# A helical minibinder against a Eubacteriales nucleotidyltransferase domain

The binder covers a long surface on its target, a nucleotidyltransferase domain-containing protein from Eubacteriales. This surface runs from an acidic loop, past a helix and along a largely hydrophobic strand, to a patch rich in aromatic side chains. All structures and binding outcomes described here are computational predictions, computed rather than measured.

Target sequence: MSDGNKEKREMTMGILNKYIDEIKPIFGDGLKKVILYGSYARNDFDADSDIDIMLIIDGEEKNARRHNDLLTNIEVRINLENNVVLIPIIMNKEKFLKYENVIPFYRNVAREGVILYEQ

Starting binder, 84 residues: MARRRARRSRRRRRGGRGGRPSPAHLRRIILKMIERDLFQGALEIIMALRENDLLSPEELAAVYEEVAAELQRLQAELEEELRR

In silico complex, binder last:
Amino acid sequence: MSDGNKEKREMTMGILNKYIDEIKPIFGDGLKKVILYGSYARNDFDADSDIDIMLIIDGEEKNARRHNDLLTNIEVRINLENNVVLIPIIMNKEKFLKYENVIPFYRNVAREGVILYEQ
Amino acid sequence: MARRRARRSRRRRRGGRGGRPSPAHLRRIILKMIERDLFQGALEIIMALRENDLLSPEELAAVYEEVAAELQRLQAELEEELRR
């Protein structure tokens, strides 16, 4: 991995830590895990790559969407302030475990993912 | 960060830095949020169909591939429309 990519990955981790710190209060004890996937997890990203993360929550995704305005505002602000494309997916823990060997997207996240946060 | 240091007297000198988003970046974020919501919604429907035995495991795989391909096509079409 080139030195430029190493520095970009480190900067991205800083952005992700800030994001995680801002969303934790919204979910309380319900935020169980944050998984980095996609090109940043594989270390094959380039300048145009999205930053892909999945939020694993305890409880229903619809309850997380009750706070949708807060989550949207944080998401938009972090993307614009840091000139990145960070668009998280929220997933219920039990559904993720049930379908991780069935739905190819979830299987890929389970296999390649890097845990950024775990309660 | 750099944005905070370059507050007001800097309106003119830093175009493109963290002050105002470029229209292209803003459009990309909006499109990606739409794509995420459509993909998530499609997966929720596919799982619900499986839970109700309206799809076999083999049918689920085929439906997933068709939906993923169509969403990719729609994304490309929307990006082209918004570049106009």

The binder's first helix spans the site from the target's Asp50 and Leu80 to Tyr99, while its second helix meets target residues Val102 to Phe105. Each round alters the running best, initially the starting design, and is compared with it. All replacements are in the binder.

## The aromatic patch and the binder's opening loop

Round 1 combines Arg3His, Gln40Ser and Leu60Ile, and scores level with the starting design, which is kept. Position 3 has no stable contact either way. The short serine loses Gln40's hydrogen bond to the backbone of target Ile90 and only grazes Ile89, while Ile60 retains target Val102 and adds Ile103. Gains and losses may cancel.

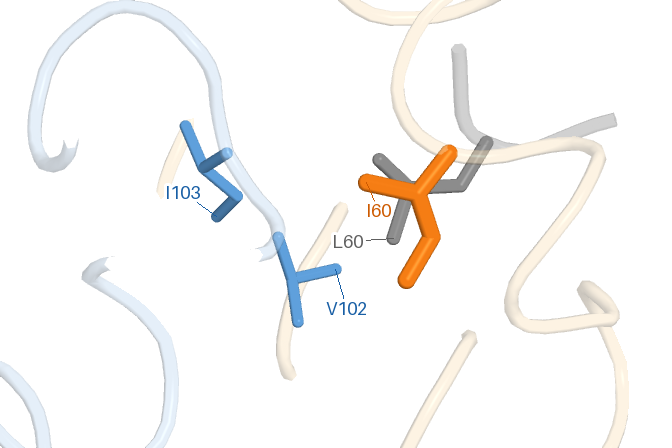
Leu60Ile beside target Val102 and Ile103, with the old side chain gray, the new one orange and target residues blue. The close-ups each come from a single predicted structure, whose polar contacts are dashed; only those that persist from model to model count as bonds in the text.

In round 2, Met47Ile gives a better predicted binder and becomes the running best. Isoleucine preserves packing against the target's Tyr99, Ile103 and Tyr106, but gives up contact with Met91 and a backbone hydrogen bond to Tyr99. The contacts alone do not explain the gain; perhaps a compact, branched side chain fits this patch with less loss of flexibility.

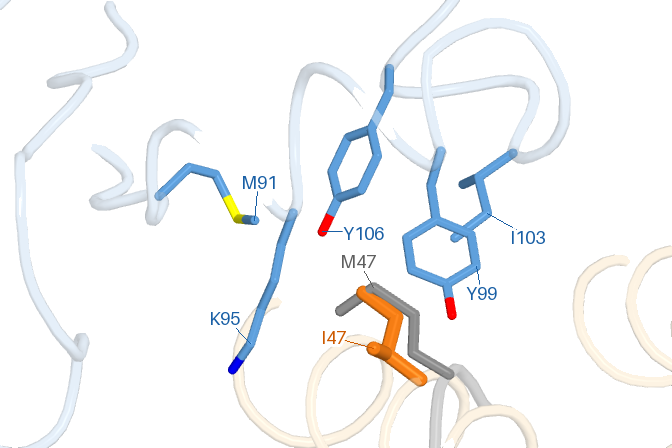
Met47Ile among target Met91, Tyr99, Ile103 and Tyr106.

Leu43His, Glu44Trp and Leu60Gln, tested together in round 3, are predicted to be very damaging and are dropped. His43 trades target Phe105 for Met91, and Gln60 exchanges target Tyr99 and Val102 for Ile103. Trp44 lies against target Glu61 and Arg65, removing a like-charge pairing with the former but also a salt bridge to the latter. Polar groups on a hydrophobic patch and the lost bridge are both plausible costs.

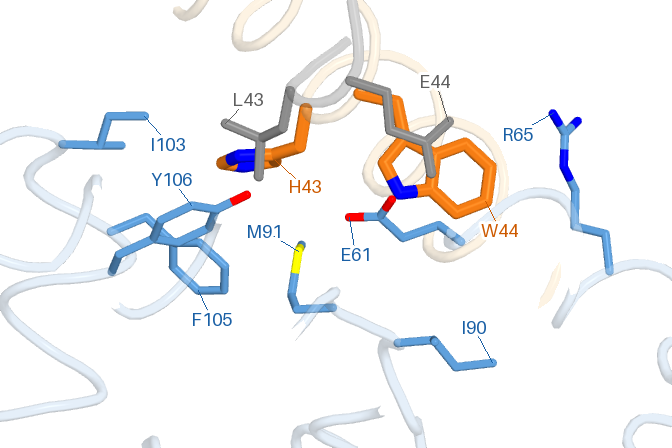
Leu43His and Glu44Trp near target Glu61, Arg65, Met91, Phe105 and Tyr106.

Round 4 introduces Arg4Met, which is predicted to be tolerated without benefit and is not retained. Neither side chain at this loop position holds on to the target, consistent with the charge being dispensable.

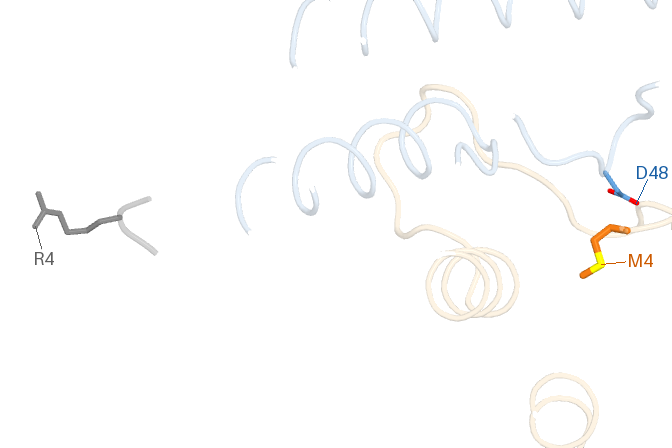
Arg4Met and target Asp48, with the old binder superimposed on the new pose.

## The central strand and Glu75

Arg36Tyr, in round 5, scores far below the running best and is discarded. Arg36 packs along the target's Ile87, Pro88 and Ile89, forms a salt bridge with Glu75 and hydrogen-bonds to the Pro88 backbone. Tyrosine keeps both isoleucine contacts and hydrogen-bonds to target Tyr37 and Asp52, but these new bonds apparently cannot make up for losing Glu75 and Pro88.

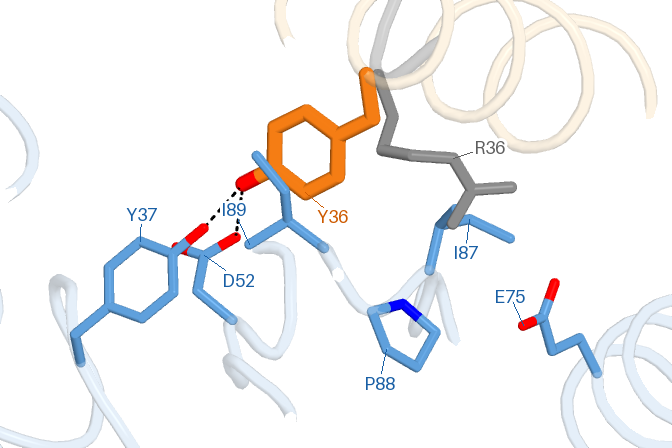
Arg36Tyr with target Tyr37, Asp52, Glu75 and Ile87 to Ile89.

Round 6 brings together Lys32Arg, Arg36Lys and Arg50His. The result is a much poorer predicted binder and is set aside. Arg32 reproduces the lysine's contacts, including the salt bridge to target Asp50, and His50 hydrogen-bonds to target Tyr99 where arginine packed against it. Lys36, although positive, loses both Glu75 and Pro88 on the target. It is the likeliest cause, though it is not tested alone.

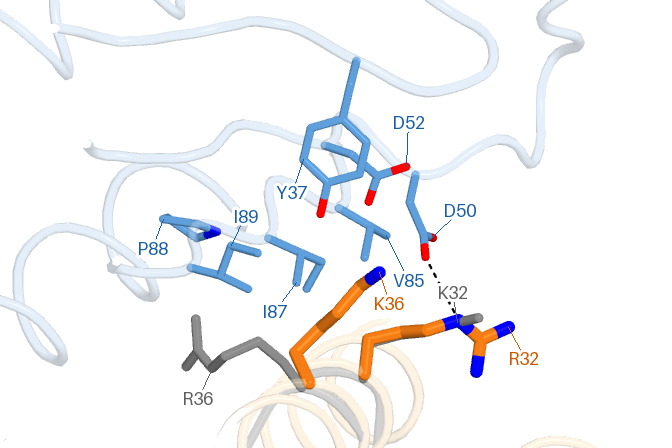
Arg36Lys and Lys32Arg near target Asp50, Val85 and Ile87 to Ile89.

In round 7, Arg36Leu is expected to hurt, and arginine stays. Leucine has no polar group and retains only target Ile87. Every substitute tried here forfeits the salt bridge and the backbone bond, suggesting that the site needs arginine's reach and its capacity to donate several hydrogen bonds.

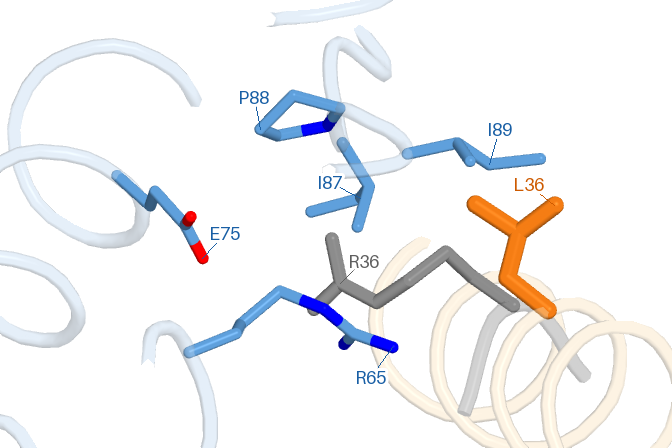
Arg36Leu with target Glu75, Ile87, Pro88 and Ile89.

## The second helix and the rim at Tyr99

Glu58Ala, in round 8, scores about the same as the running best and is not adopted. This second-helix position makes no lasting target contact as either residue, so the interface probably has little to lose or gain.

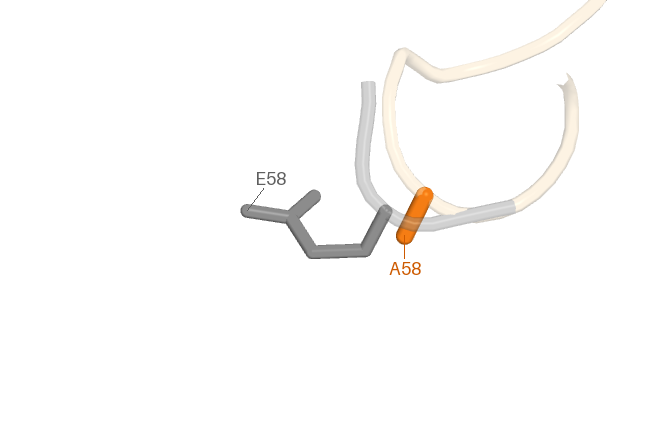
Glu58Ala, with no target residue near enough to be drawn.

Round 9 tests Leu60Tyr, which is expected to hurt greatly and is rejected. Leucine rests against the target's Tyr99 and Val102, whereas tyrosine touches only Ile103. Given that isoleucine was tolerated in round 1 and glutamine belonged to a damaging combination, this spot seems to suit a medium-sized aliphatic side chain.

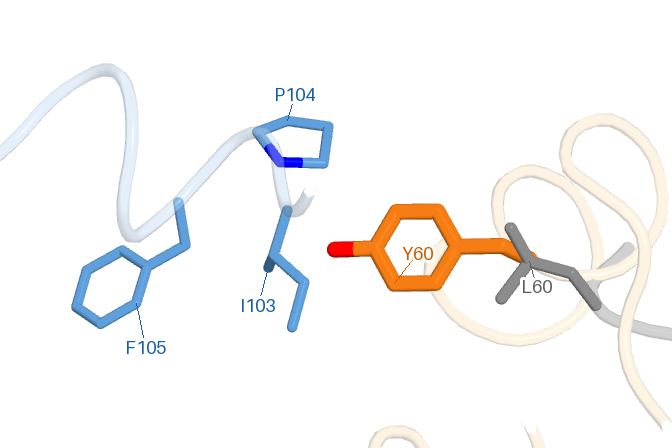
Leu60Tyr near target Ile103, Pro104 and Phe105, with the old binder superimposed on the new pose.

With Tyr64Val in round 10, predicted binding is essentially unchanged, and the running best stands. Valine keeps target Ile103 but loses Pro104 and Phe105, including a hydrogen bond to the latter's backbone. The binder's Leu60 and Ala61 now reach target Ile103 and Pro104 respectively, which may compensate.

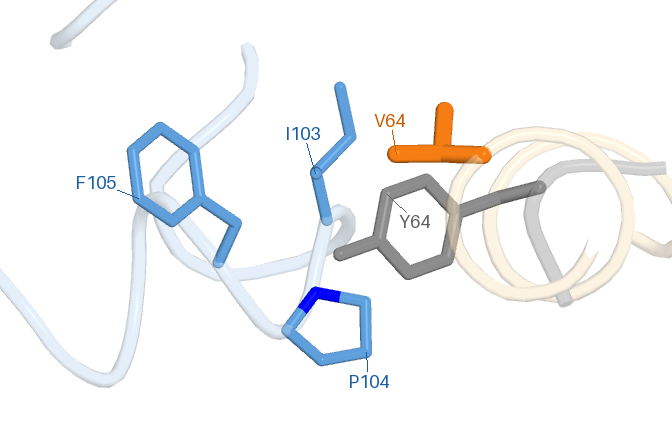
Tyr64Val beside target Ile103, Pro104 and Phe105.

Arg50Glu is predicted to be tolerated in round 11, but offers no advantage and is left out. Glutamate still packs against target Tyr99 and adds a hydrogen bond to it, while the binder's neighboring Glu51 loses its links to Lys98 and Tyr99. One set of rim contacts seems simply to replace another.

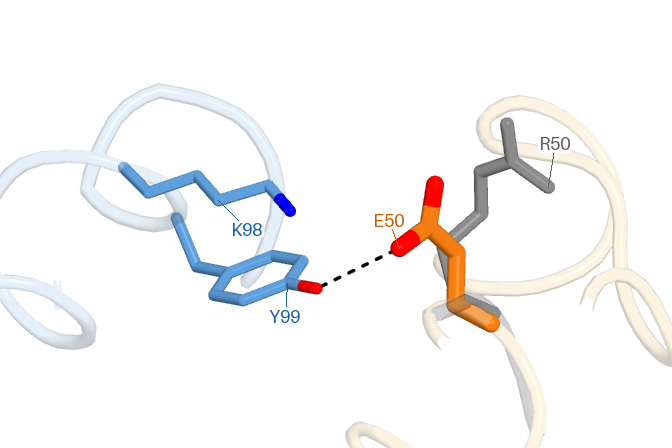
Arg50Glu next to target Lys98 and Tyr99.

Round 12 joins Pro57Asp, Tyr64Gln and Gln75Arg, a set predicted to be advantageous and carried forward as the running best. Asp57 reaches target Val102, which proline did not. Gln64 releases target Pro104 but keeps Ile103, Phe105 and the backbone hydrogen bond, and the binder's Ala61 takes up Pro104. Binder position 75 has no persistent contact before or after. The second helix may sit more comfortably, but no single replacement can be credited.

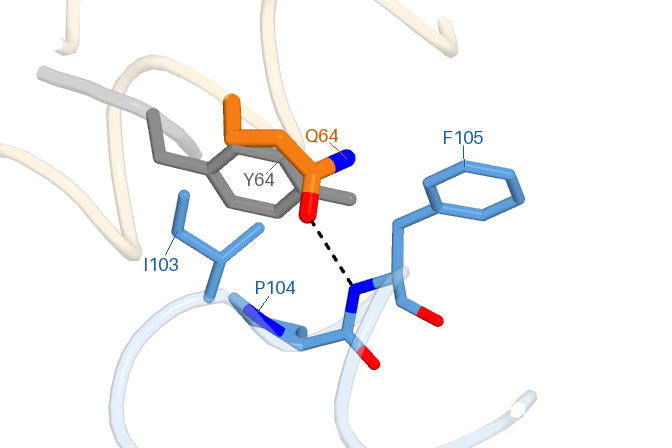
Tyr64Gln against target Ile103, Pro104 and Phe105.

## Along the first helix

In round 13, Arg4Met, Ser9Leu and Met33Phe together score below the running best and are not kept. Both loop positions remain free of stable contacts. Phe33 adds target Thr72 and Ile87 to methionine's contacts with Glu75 and Val76. Elsewhere, the binder's Lys32 and Arg75 gain salt bridges, but its Glu35 approaches the like-charged target Asp50 and its His25 loses target Val84. The ring may shift the helix unfavorably, although its effect is not isolated.

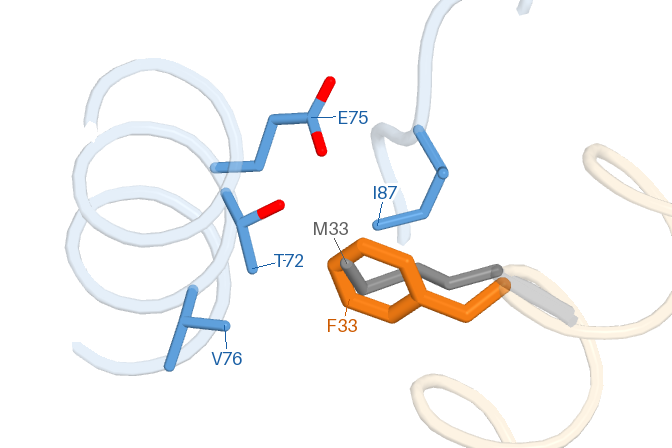
Met33Phe with target Thr72, Glu75, Val76 and Ile87.

Ile47Tyr, in round 14, yields a poorer predicted binder, so isoleucine remains. Tyrosine keeps target Tyr99 and reaches Lys95, but leaves Ile103 and Tyr106. Methionine and isoleucine both touch those two residues, so the ring is probably too bulky to settle into the same space.

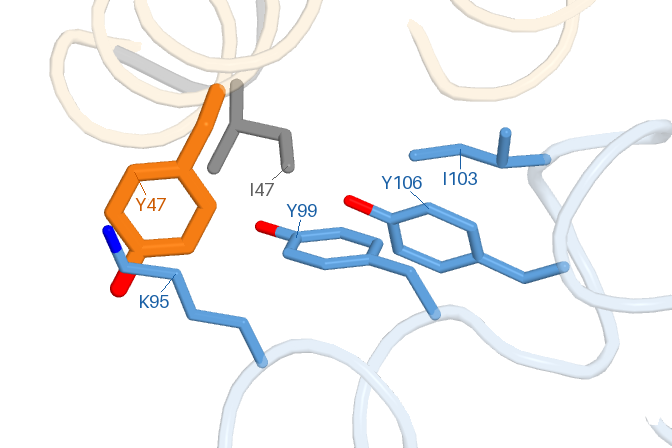
Ile47Tyr among target Lys95, Tyr99, Ile103 and Tyr106.

Round 15 applies Met33Tyr, Glu44Ser and Gln64Met, which are predicted to be strongly damaging and are abandoned. Tyr33 hydrogen-bonds to target Glu75, while the binder's Arg36 loses its salt bridge to that residue, possibly through competition. Ser44 cannot replace the bridge to target Arg65, and Met64 loses target Phe105 and only brushes Ile103. Any of these losses could contribute.

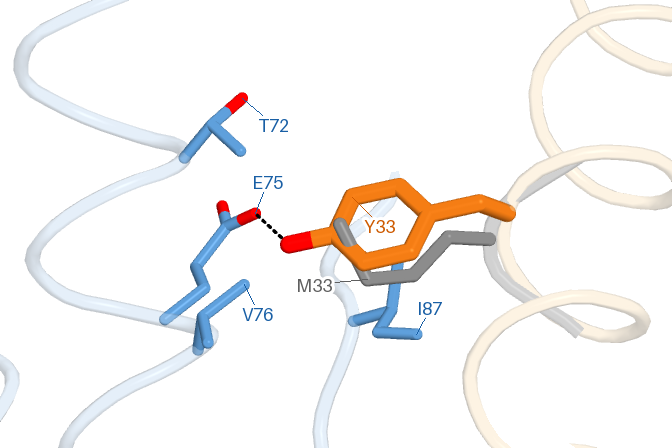
Met33Tyr near target Thr72, Glu75, Val76 and Ile87.

Arg28Asn, Lys32Gln and Leu43Ile, combined in round 16, score far below the running best, which is retained. The neutral amides at 28 and 32 lose the salt bridges to target Asp50, and Asn28 also loses a hydrogen bond to the Asp48 backbone. Ile43 moves from target Met91 and Phe105 to Ile103 and Tyr106. Leaving the acidic loop without positive partners is a likely cost, though the repacking may also matter.

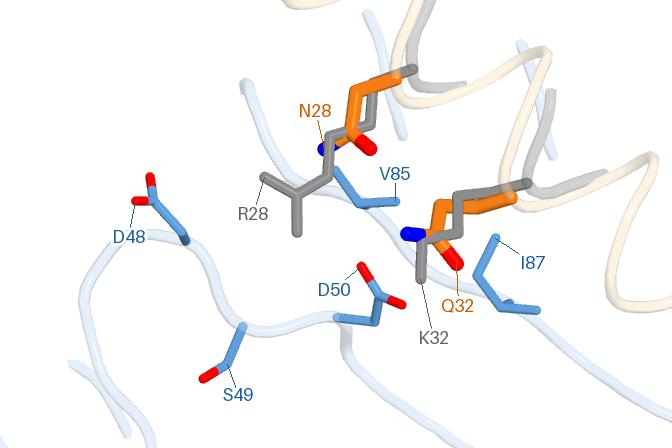
Lys32Gln and Arg28Asn facing target Asp48, Asp50, Val85 and Ile87.

## What the target asks of a binder

The best design overall carries Met47Ile, Pro57Asp, Tyr64Gln and Gln75Arg. It is a far better predicted binder than the start, and its interface is modelled with confidence.

Final sequence: MARRRARRSRRRRRGGRGGRPSPAHLRRIILKMIERDLFQGALEIIIALRENDLLSDEELAAVQEEVAAELQRLRAELEEELRR

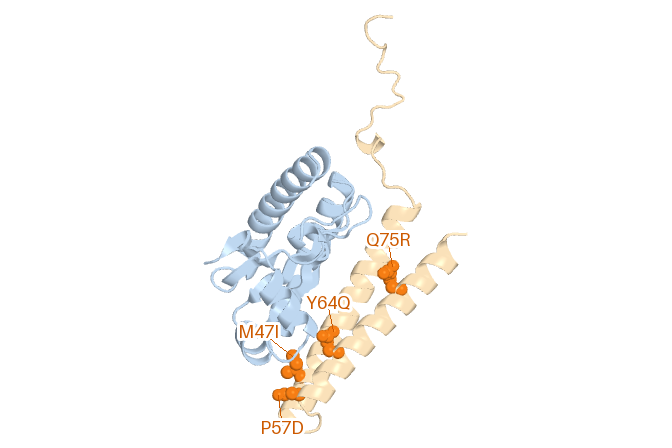
The whole final complex, with the target pale blue, the binder pale orange and the side chains that differ from the start as orange spheres.

The predictions most clearly favor arginine at binder position 36, linking the target's Glu75 to its strand, and aliphatic residues on the aromatic patch: isoleucine at 47 and leucine, or possibly isoleucine, at 60. Tyrosine is disfavored at all three positions.

Evidence from combined replacements is less certain, but supports positive side chains at 28 and 32 for target Asp50, glutamate at 44 for target Arg65, leucine at 43, and methionine over an aromatic ring at 33. The binder's His25, Leu26, Ile29 and Phe39 also line the interface but remain untested.

Binder positions 4, 50, 58 and 64 accept change, and glutamine at 64 is favored as part of the set with Asp57 and Arg75. Overall, the predictions favor preserving the salt bridges along the first helix and avoiding added bulk where the binder already fits closely.